Engineer: The target is a PadR family transcriptional regulator from Bdellovibrionales.

Target sequence: MLIDKELIKGSSKTVILQLLSKKGMHGYELSSQIKSLTQGAIEISEGTIYPTLHSLEADGYIESQWAESEGKRKRKVYKITSSGRKLLKERKASWNDFLKAMQSLLPVKSNILEA

Starting antibody Fv, numbered sequentially along each chain: VH: EVQLVESGGGLIQPGGSLRLSCAASGLTLSKHEMSWVRQAPGKGLEWVSVIFANGKTSYADSVKGRFTISRDNSKNTLYLQMNSLRAEDTAVYYCARAAADGSSWGQGTLVTVSS VL: DIQMTQSPSSLSASVGDRVTITCQASQDIGGVLNWYQQKPGKAPKLLIYDDKRLATGVPSRFSGSGSGTDFTFTISSLQPEDIATYYCQQESRRSSTFGQGTRLEIK

Computed backbone of the complex, before any changes:
Amino acid sequence: MLIDKELIKGSSKTVILQLLSKKGMHGYELSSQIKSLTQGAIEISEGTIYPTLHSLEADGYIESQWAESEGKRKRKVYKITSSGRKLLKERKASWNDFLKAMQSLLPVKSNILEA
Amino acid sequence: EVQLVESGGGLIQPGGSLRLSCAASGLTLSKHEMSWVRQAPGKGLEWVSVIFANGKTSYADSVKGRFTISRDNSKNTLYLQMNSLRAEDTAVYYCARAAADGSSWGQGTLVTVSS
Amino acid sequence: DIQMTQSPSSLSASVGDRVTITCQASQDIGGVLNWYQQKPGKAPKLLIYDDKRLATGVPSRFSGSGSGTDFTFTISSLQPEDIATYYCQQESRRSSTFGQGTRLEIK
Repeated sequence: MLIDKELIKGSSKTVILQLLSKKGMHGYELSSQIKSLTQGAIEISEGTIYPTLHSLEADGYIESQWAESEGKRKRKVYKITSSGRKLLKERKASWNDFLKAMQSLLPVKSNILEA
Repeated sequence: EVQLVESGGGLIQPGGSLRLSCAASGLTLSKHEMSWVRQAPGKGLEWVSVIFANGKTSYADSVKGRFTISRDNSKNTLYLQMNSLRAEDTAVYYCARAAADGSSWGQGTLVTVSS
Repeated sequence: DIQMTQSPSSLSASVGDRVTITCQASQDIGGVLNWYQQKPGKAPKLLIYDDKRLATGVPSRFSGSGSGTDFTFTISSLQPEDIATYYCQQESRRSSTFGQGTRLEIK
């Protein structure tokens, strides 16, 4: 089941920051990790991933360094910065507030909002 | 190896001005969130100011309008311009990297504001 | 304008004891919570960042927990070298505030 793109809109930065907060990874891993972790429900294309990475790095929320990956090819490893961790906290709090507000307006059956 | 070395402290009369410097080696200042933190003799730590990688700044209310954080990327040096100094500004001033991957602090420079 | 209140302001404990220090914010901090150790005449040393992450090279006896307004720092088994003053620090994208500090002594 694919989630409507309008529901995902504007979340790419937050999702990328969340994944990078757990460990540093290559840009190509982010797209596959998002799809795997959501069991295919959310797909964010490489065409969105890389511009988002460049924007986050320009603003200082992530950093990169070249590293040899398995298979001897050099690729960038991206890591979240201290500033990125603070932005992530702010965005997750905003998401939590949004979910609480929407439960009042759109009463739906869900166990997720109680966790 | 990251090193941060503060300088420019000294004795100054109330109402005077002083500029502190923090020379960095082992990191590129413009890529990191950098802060000034002060500690009055025998007292606790007090955050003073931050400059983000994108150049945006923020200040503690106690120094707002009197202090200016800046950096010179060609010299890899952080500055704190302190104007209209008061006795309450007497402290050891530290420059620090706020870092997810290991914080770095200088050893501090003493500023004494006294008649 | 977030105030951070540490408790206790000082304490004395024996080697091997479990030590707990708390930090309470005047409102949800909306950011990260860090813990520092400072020994006399030295710059502060980061122990815990982003609420619970252990800084590189810091012994595993140190830990952090909590969220929102209530945060806890724990030393699971106090060692003689842990005599120091400990500070919490909230950091948001707008401001930062330190707690007033907790002086820890060994009996």

Analyst: All structures and binding outcomes here are computed from models of the complex, not measured.

Engineer: Should VH A99L with VL V32R/S92D go into affinity maturation? VL Val32 rests against target Arg85 and Lys86, while VH Ala99 grazes target Ser82 and VL Ser92 grazes Lys86.

Analyst: No; predicted binding falls far below the starting design, our reference. No reliable pose emerges. Arginine may be repelled by those basic target residues, but the edits can't be judged separately.

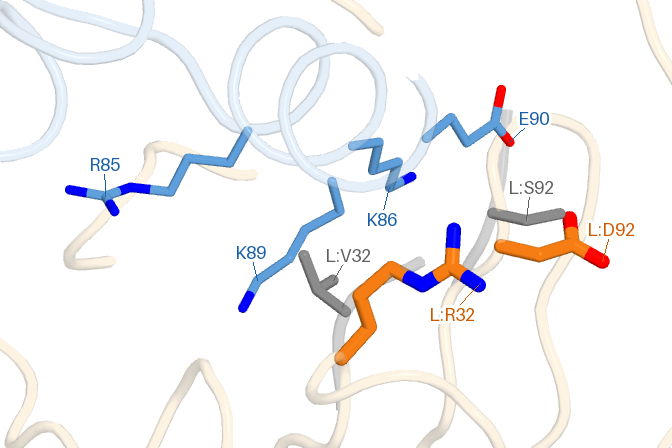
VL V32R/S92D near target Arg85, Lys86, Lys89 and Glu90, with old side chains gray, new ones orange and target residues blue. In every panel, a dashed line is a polar contact in that particular model; the text goes by what most predictions agree on, which may be fewer bonds.

Engineer: How does VL G31E change binding? That CDR-L1 glycine just brushes target Lys89.

Analyst: It severely erodes predicted binding, leaving the pose uncertain. Glutamate near lysine sounds attractive, but the loop may need glycine's small size or backbone freedom.

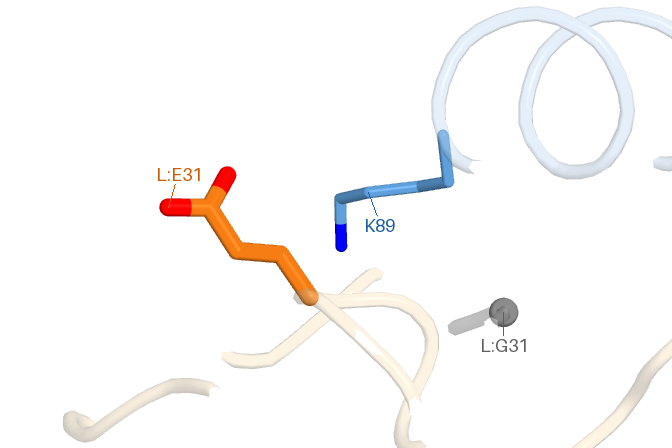
VL G31E near target Lys89, overlaid on the reference pose.

Engineer: Is VL D51E/R93L worth it? VL Asp51 forms a salt bridge with target Lys89. VL Arg93 hydrogen-bonds to target Tyr61, lies against Lys86, Leu87 and Glu90, and pairs with Glu90's charge.

Analyst: Probably; a gain is predicted, and this becomes the reference. VL Glu51 keeps the bridge, and VL Leu93 nestles against target Tyr61, Ser83, Lys86 and Leu87. VH Asn54 also meets target Asp59, and VL Glu91 meets Lys86. That partly greasy patch plausibly suits leucine, though either edit could contribute.

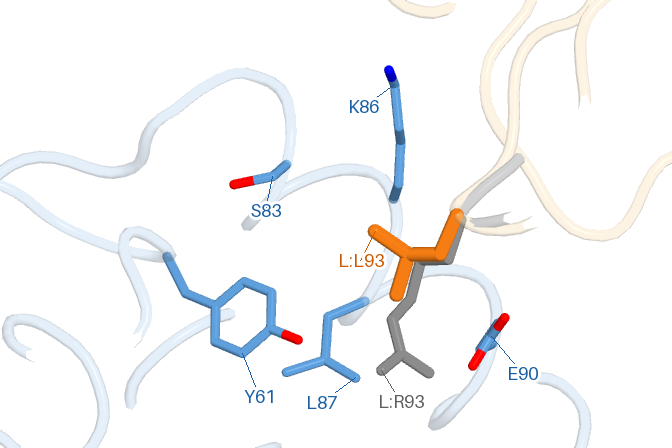
VL R93L among target Tyr61, Ser83, Lys86, Leu87 and Glu90.

Engineer: True or false: VH D101N with VL L93M/R94P would outperform the reference. VH Asp101 has no lasting contact, VL Leu93 fills that patch, and VL Arg94 bridges to target Glu90.

Analyst: False; it is predicted to underperform badly, with no dependable pose. Proline removes the bridging charge and may distort CDR-L3, but isn't tested alone.

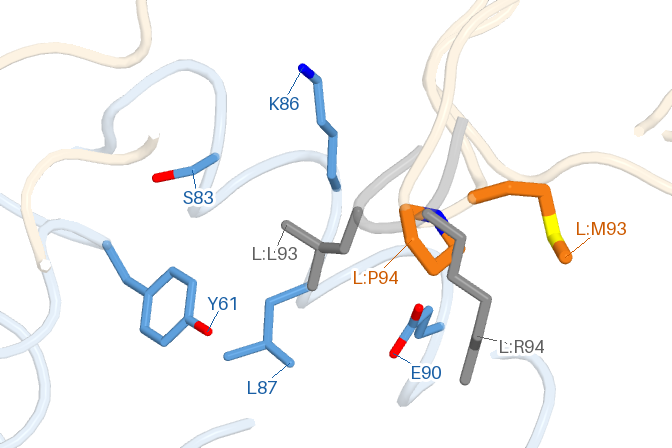
VL L93M/R94P overlaid on the reference pose, with target Tyr61, Ser83, Lys86, Leu87 and Glu90.

Engineer: Where does VL L93I alone stand? The leucine touches target Tyr61, Ser83, Lys86 and Leu87.

Analyst: Behind the reference in predicted binding. Isoleucine keeps Lys86 and Leu87 but trades Tyr61 and Ser83 for Glu90. The two residues are isomers, so shape seems to matter: branching nearer the backbone may fit less well.

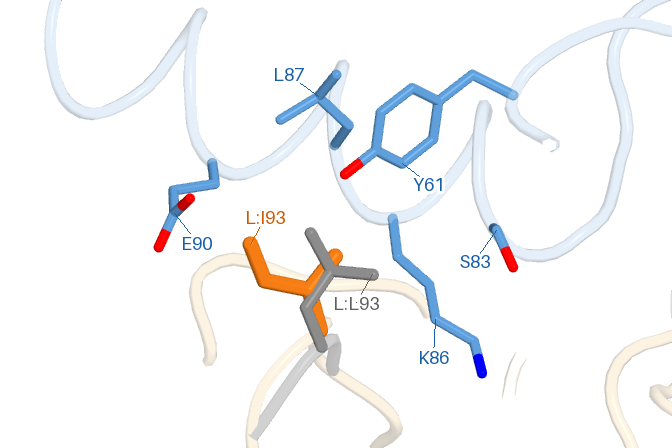
VL L93I beside target Tyr61, Ser83, Lys86, Leu87 and Glu90.

Engineer: Up, down or flat after VL E51D/R53K/L93I? Besides that leucine, it replaces VL Glu51, paired with target Lys89, and VL Arg53, which hydrogen-bonds to target Ser21's backbone and lies against Arg85 despite their like charges.

Analyst: Sharply down, by prediction. VL Asp51 retains the bridge and VL Ile93 sits as before, but VL Lys53 loses Ser21 and hardly reaches Arg85. The drop exceeds isoleucine's alone, perhaps because lysine lacks arginine's flat, hydrogen-bonding tip, though the reversion at VL 51 may contribute.

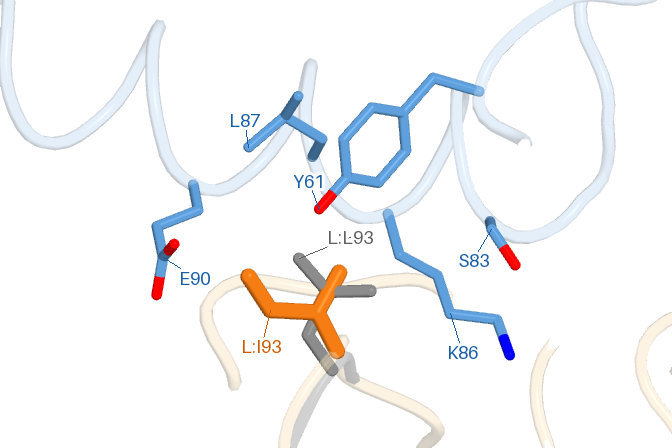
VL L93I with target Tyr61, Ser83, Lys86, Leu87 and Glu90.

Engineer: Should VH N54T go into maturation? This CDR-H2 asparagine leans on target Asp59.

Analyst: Optional; predicted binding is about the same, so the reference keeps asparagine. Threonine makes the same contact, suggesting either small polar residue serves.

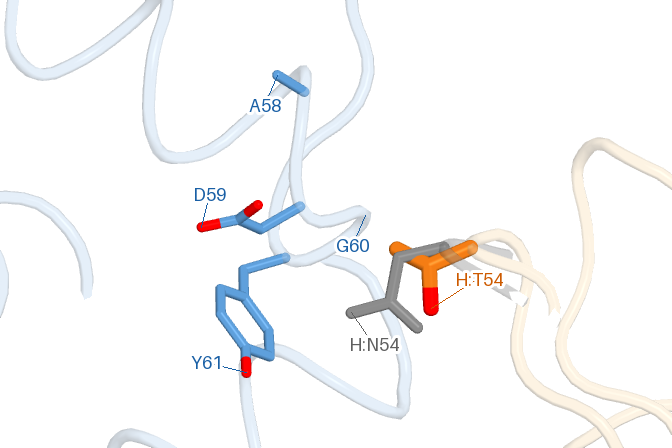
VH N54T near target Ala58, Asp59, Gly60 and Tyr61.

Engineer: Briefly, what does VL D50E do? The CDR-L2 aspartate sits against target Arg85 and bridges to both it and Lys89.

Analyst: It weakens predicted binding. Glutamate holds Arg85 but loses Lys89, while VL Val32 and Arg53 come away from target Arg85. The charge is unchanged, so the extra length probably upsets a close fit.

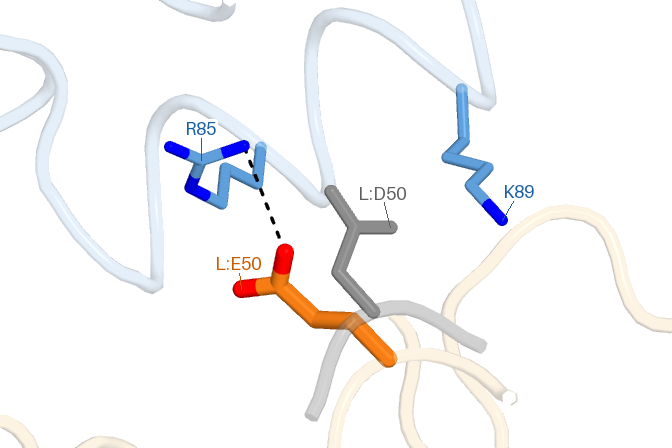
VL D50E with target Arg85 and Lys89.

Engineer: I'm considering VL V32N/Y49Q/L93T. VL Val32 contacts target Arg85 and Lys86, framework VL Tyr49 skims Arg85, and VL Leu93 occupies the patch by target Leu87. Worth it?

Analyst: Probably not; predicted binding falls steeply. VL Asn32 hydrogen-bonds to target Lys86's backbone and VL Thr93 to Glu90, while VL Gln49 makes no lasting contact. The pose shifts, breaking VL Asp50's bridge to target Arg85 and VL Glu51's to Lys89. The new hydrogen bonds apparently can't compensate.

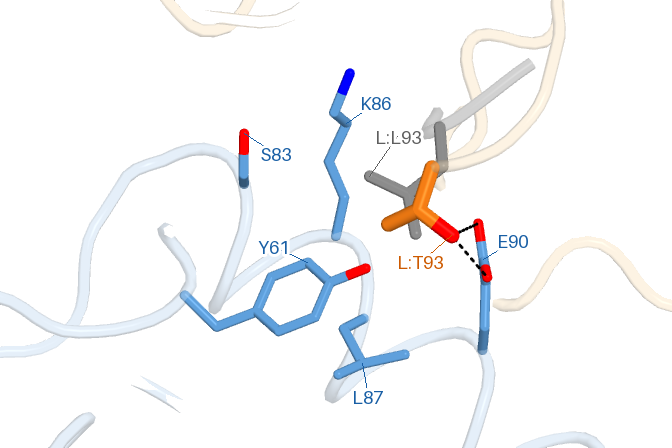
VL L93T near target Tyr61, Ser83, Lys86, Leu87 and Glu90.

Engineer: True or false: VH E33W with VL L93D would beat the reference. VH Glu33 bonds to target Ser83's backbone and bridges to Lys86, which VL Leu93 also touches.

Analyst: False; predicted binding is far weaker, and no convincing pose forms. Tryptophan replaces a bridging charge with bulk, and aspartate brings charge to a partly nonpolar patch. Either could be responsible.

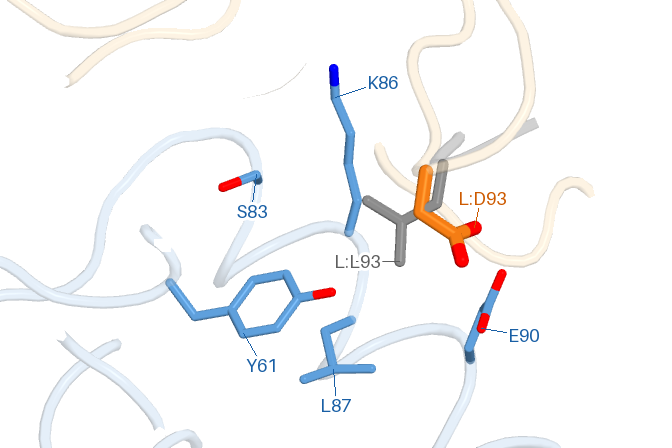
VL L93D overlaid on the reference pose, with target Tyr61, Ser83, Lys86, Leu87 and Glu90.

Engineer: Where would VL Y49S/D50S/R94M place? VL Tyr49 skims target Arg85, VL Asp50 bridges to Arg85 and Lys89, and VL Arg94 bridges to Glu90.

Analyst: Behind the reference, the prediction says. VL Ser50 only grazes target Arg85, and the other new residues make no stable contact. Losing the salt bridges likely outweighs a new bond from VH Ala99's backbone to target Ser82.

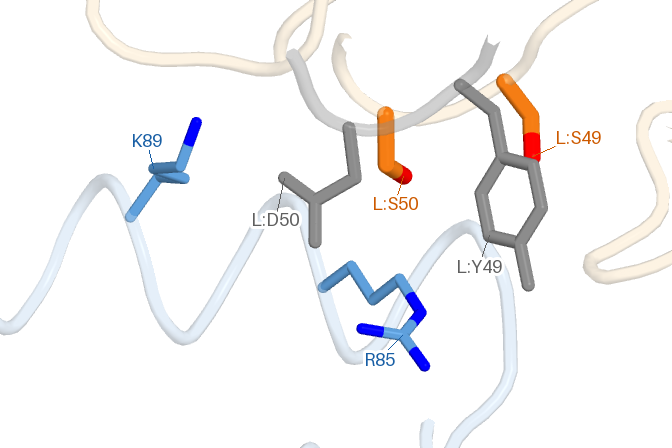
VL Y49S/D50S near target Arg85 and Lys89.

Engineer: Up, down or flat after VL S92T? The CDR-L3 serine only brushes target Lys86.

Analyst: Up in the prediction, making this the reference. Threonine is just as peripheral, but VL Val32 now reaches target Lys89 and VL Tyr49 settles against Arg85. The effect looks indirect; the added methyl may help position neighbouring loops.

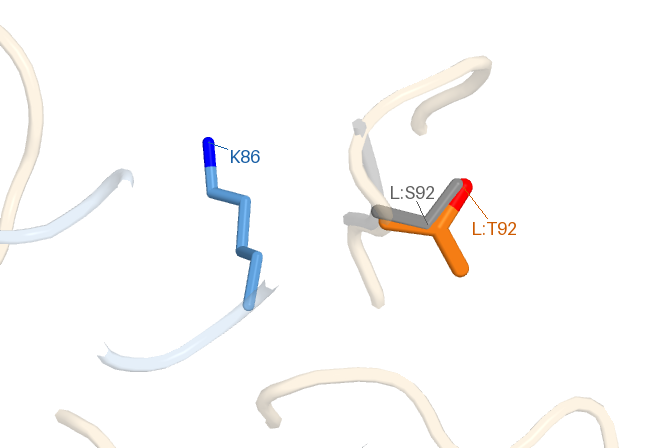
VL S92T beside target Lys86.

Engineer: Should VL E91G/L93N go forward? VL Glu91 lies against target Lys86 and forms a salt bridge with it; VL Leu93 now contacts Lys86 and Leu87.

Analyst: No; it seems to undermine predicted binding greatly. Glycine gives up the bridge. VL Asn93 bonds to target Ser83's backbone but leaves Leu87, and VH Glu33 loses its own bond to that backbone. Losing charge pairing and nonpolar contact together probably explains the fall.

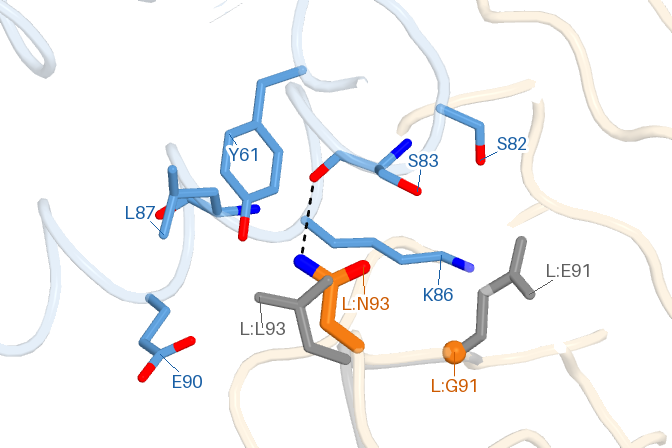
VL E91G/L93N with target Tyr61, Ser82, Ser83, Lys86, Leu87 and Glu90.

Engineer: How does VH E33L/A98G affect binding? VH Glu33, in CDR-H1, hydrogen-bonds to target Ser83 and bridges to Lys86. VH Ala98 grazes target Ser82.

Analyst: It erodes predicted binding drastically, with no trustworthy pose. Leucine can make none of those polar bonds, although glycine might also loosen CDR-H3.

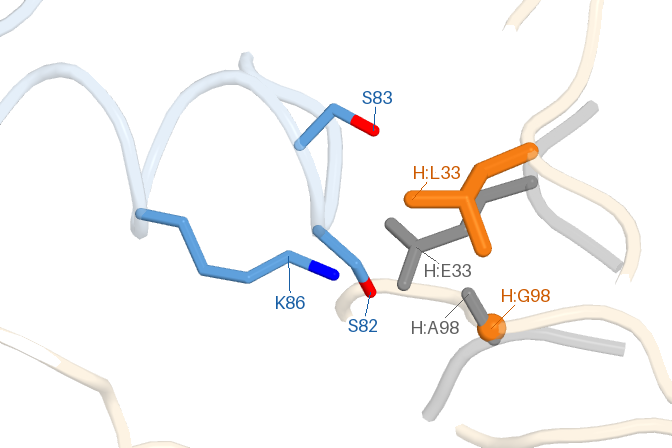
VH E33L/A98G near target Ser82, Ser83 and Lys86.

Engineer: Is VH F52Y/A53V/A98H worth trying? All make only glancing contact: VH Phe52 with target Ser83 and Lys86, VH Ala53 with Asp59 and Gly60, and VH Ala98 with Ser82.

Analyst: Probably; binding is predicted to improve, and this becomes the reference. VH Tyr52 presses against target Ser83 and hydrogen-bonds to Lys86, while VH Val53 covers Asp59 and Gly60. VH His98 stays marginal. VH Glu33 gains a bond to target Ser82 and loses one to Ser83, and VH Ala100 leaves Ser82. A snugger CDR-H2 is a plausible cause, but no edit is isolated.

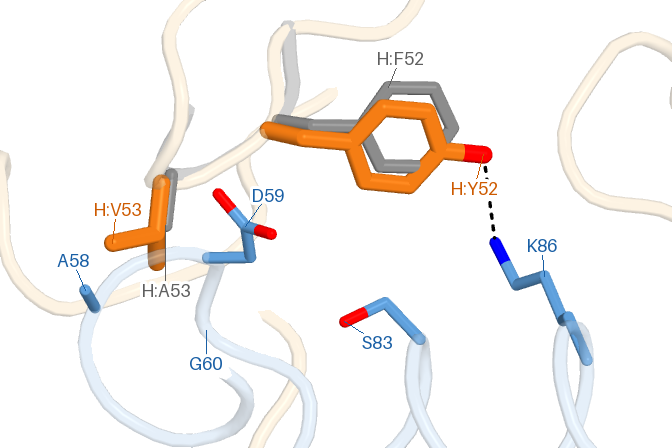
VH F52Y/A53V with target Ala58, Asp59, Gly60, Ser83 and Lys86.

Engineer: True or false: VL T92E would outperform the reference. The threonine lightly touches target Lys86.

Analyst: False; it is expected to underperform. Glutamate forms no bridge with that lysine, and VL Val32 loses contact with it. Again, this position seems to act through its neighbours.

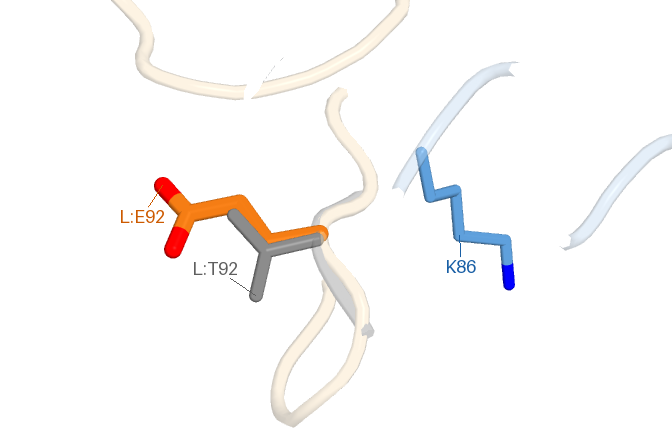
VL T92E beside target Lys86.

Engineer: Where does VH E33Y with VL E91D stand? Both glutamates bridge to target Lys86, and VH Glu33 also bonds to Ser82 and Ser83's backbone.

Analyst: Behind the reference in predicted binding. VL Asp91 keeps its bridge. VH Tyr33 lies against target Ser82, Ser83 and Lys86, hydrogen-bonding to the lysine, and new bonds form from the binder's backbone. These may not repay the lost charge pair, though the shorter aspartate could also cost something.

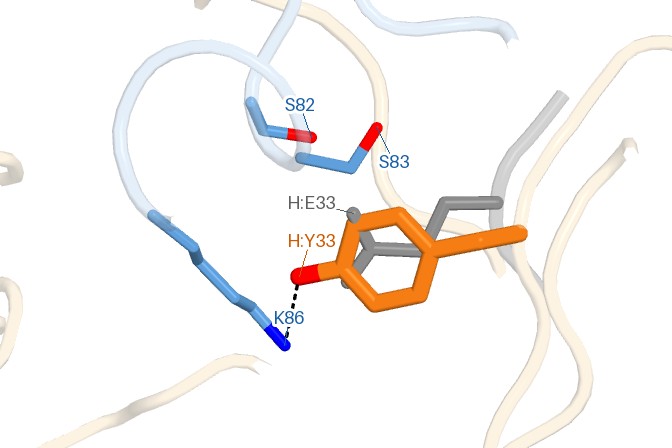
VH E33Y near target Ser82, Ser83 and Lys86.

Engineer: Which design is best overall?

Analyst: The one carrying VH F52Y/A53V/A98H and VL D51E/S92T/R93L. It is predicted to bind far better than the start, with a confidently modelled interface.

Its sequence is: VH: EVQLVESGGGLIQPGGSLRLSCAASGLTLSKHEMSWVRQAPGKGLEWVSVIYVNGKTSYADSVKGRFTISRDNSKNTLYLQMNSLRAEDTAVYYCARHAADGSSWGQGTLVTVSS VL: DIQMTQSPSSLSASVGDRVTITCQASQDIGGVLNWYQQKPGKAPKLLIYDEKRLATGVPSRFSGSGSGTDFTFTISSLQPEDIATYYCQQETLRSSTFGQGTRLEIK

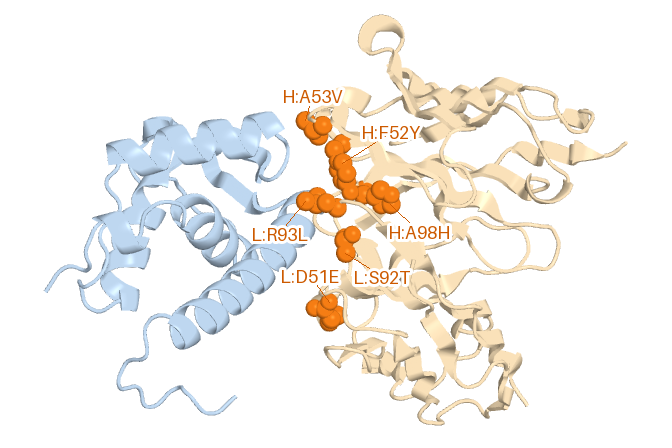
The whole final complex, with the target pale blue, the binder pale orange and side chains that differ from the start as orange spheres.

Engineer: What does this target want from a binder?

Analyst: The predictions favor well-placed acids around the target's basic helix face: VH Glu33 and VL Glu91 for Lys86, the short VL Asp50 for Arg85 and Lys89, and VL Glu51 for Lys89. They also favor keeping VL Arg94 opposite target Glu90 and VL Arg53 by target Ser21.

For close fit, they favor leucine at VL 93 against target Lys86 and Leu87, valine at VL 32, tyrosine at VL 49 and threonine at VL 92. VH Tyr52 and Val53 belong to a favored combination, and VH 54 accepts asparagine or threonine.

They disfavor adding acids merely because a lysine is near, as at VL 31 and 92, lengthening VL Asp50, or swapping VL Leu93 for isoleucine. Variants with polar replacements at VL 93 or without VH Glu33 also fall behind, though always alongside other edits.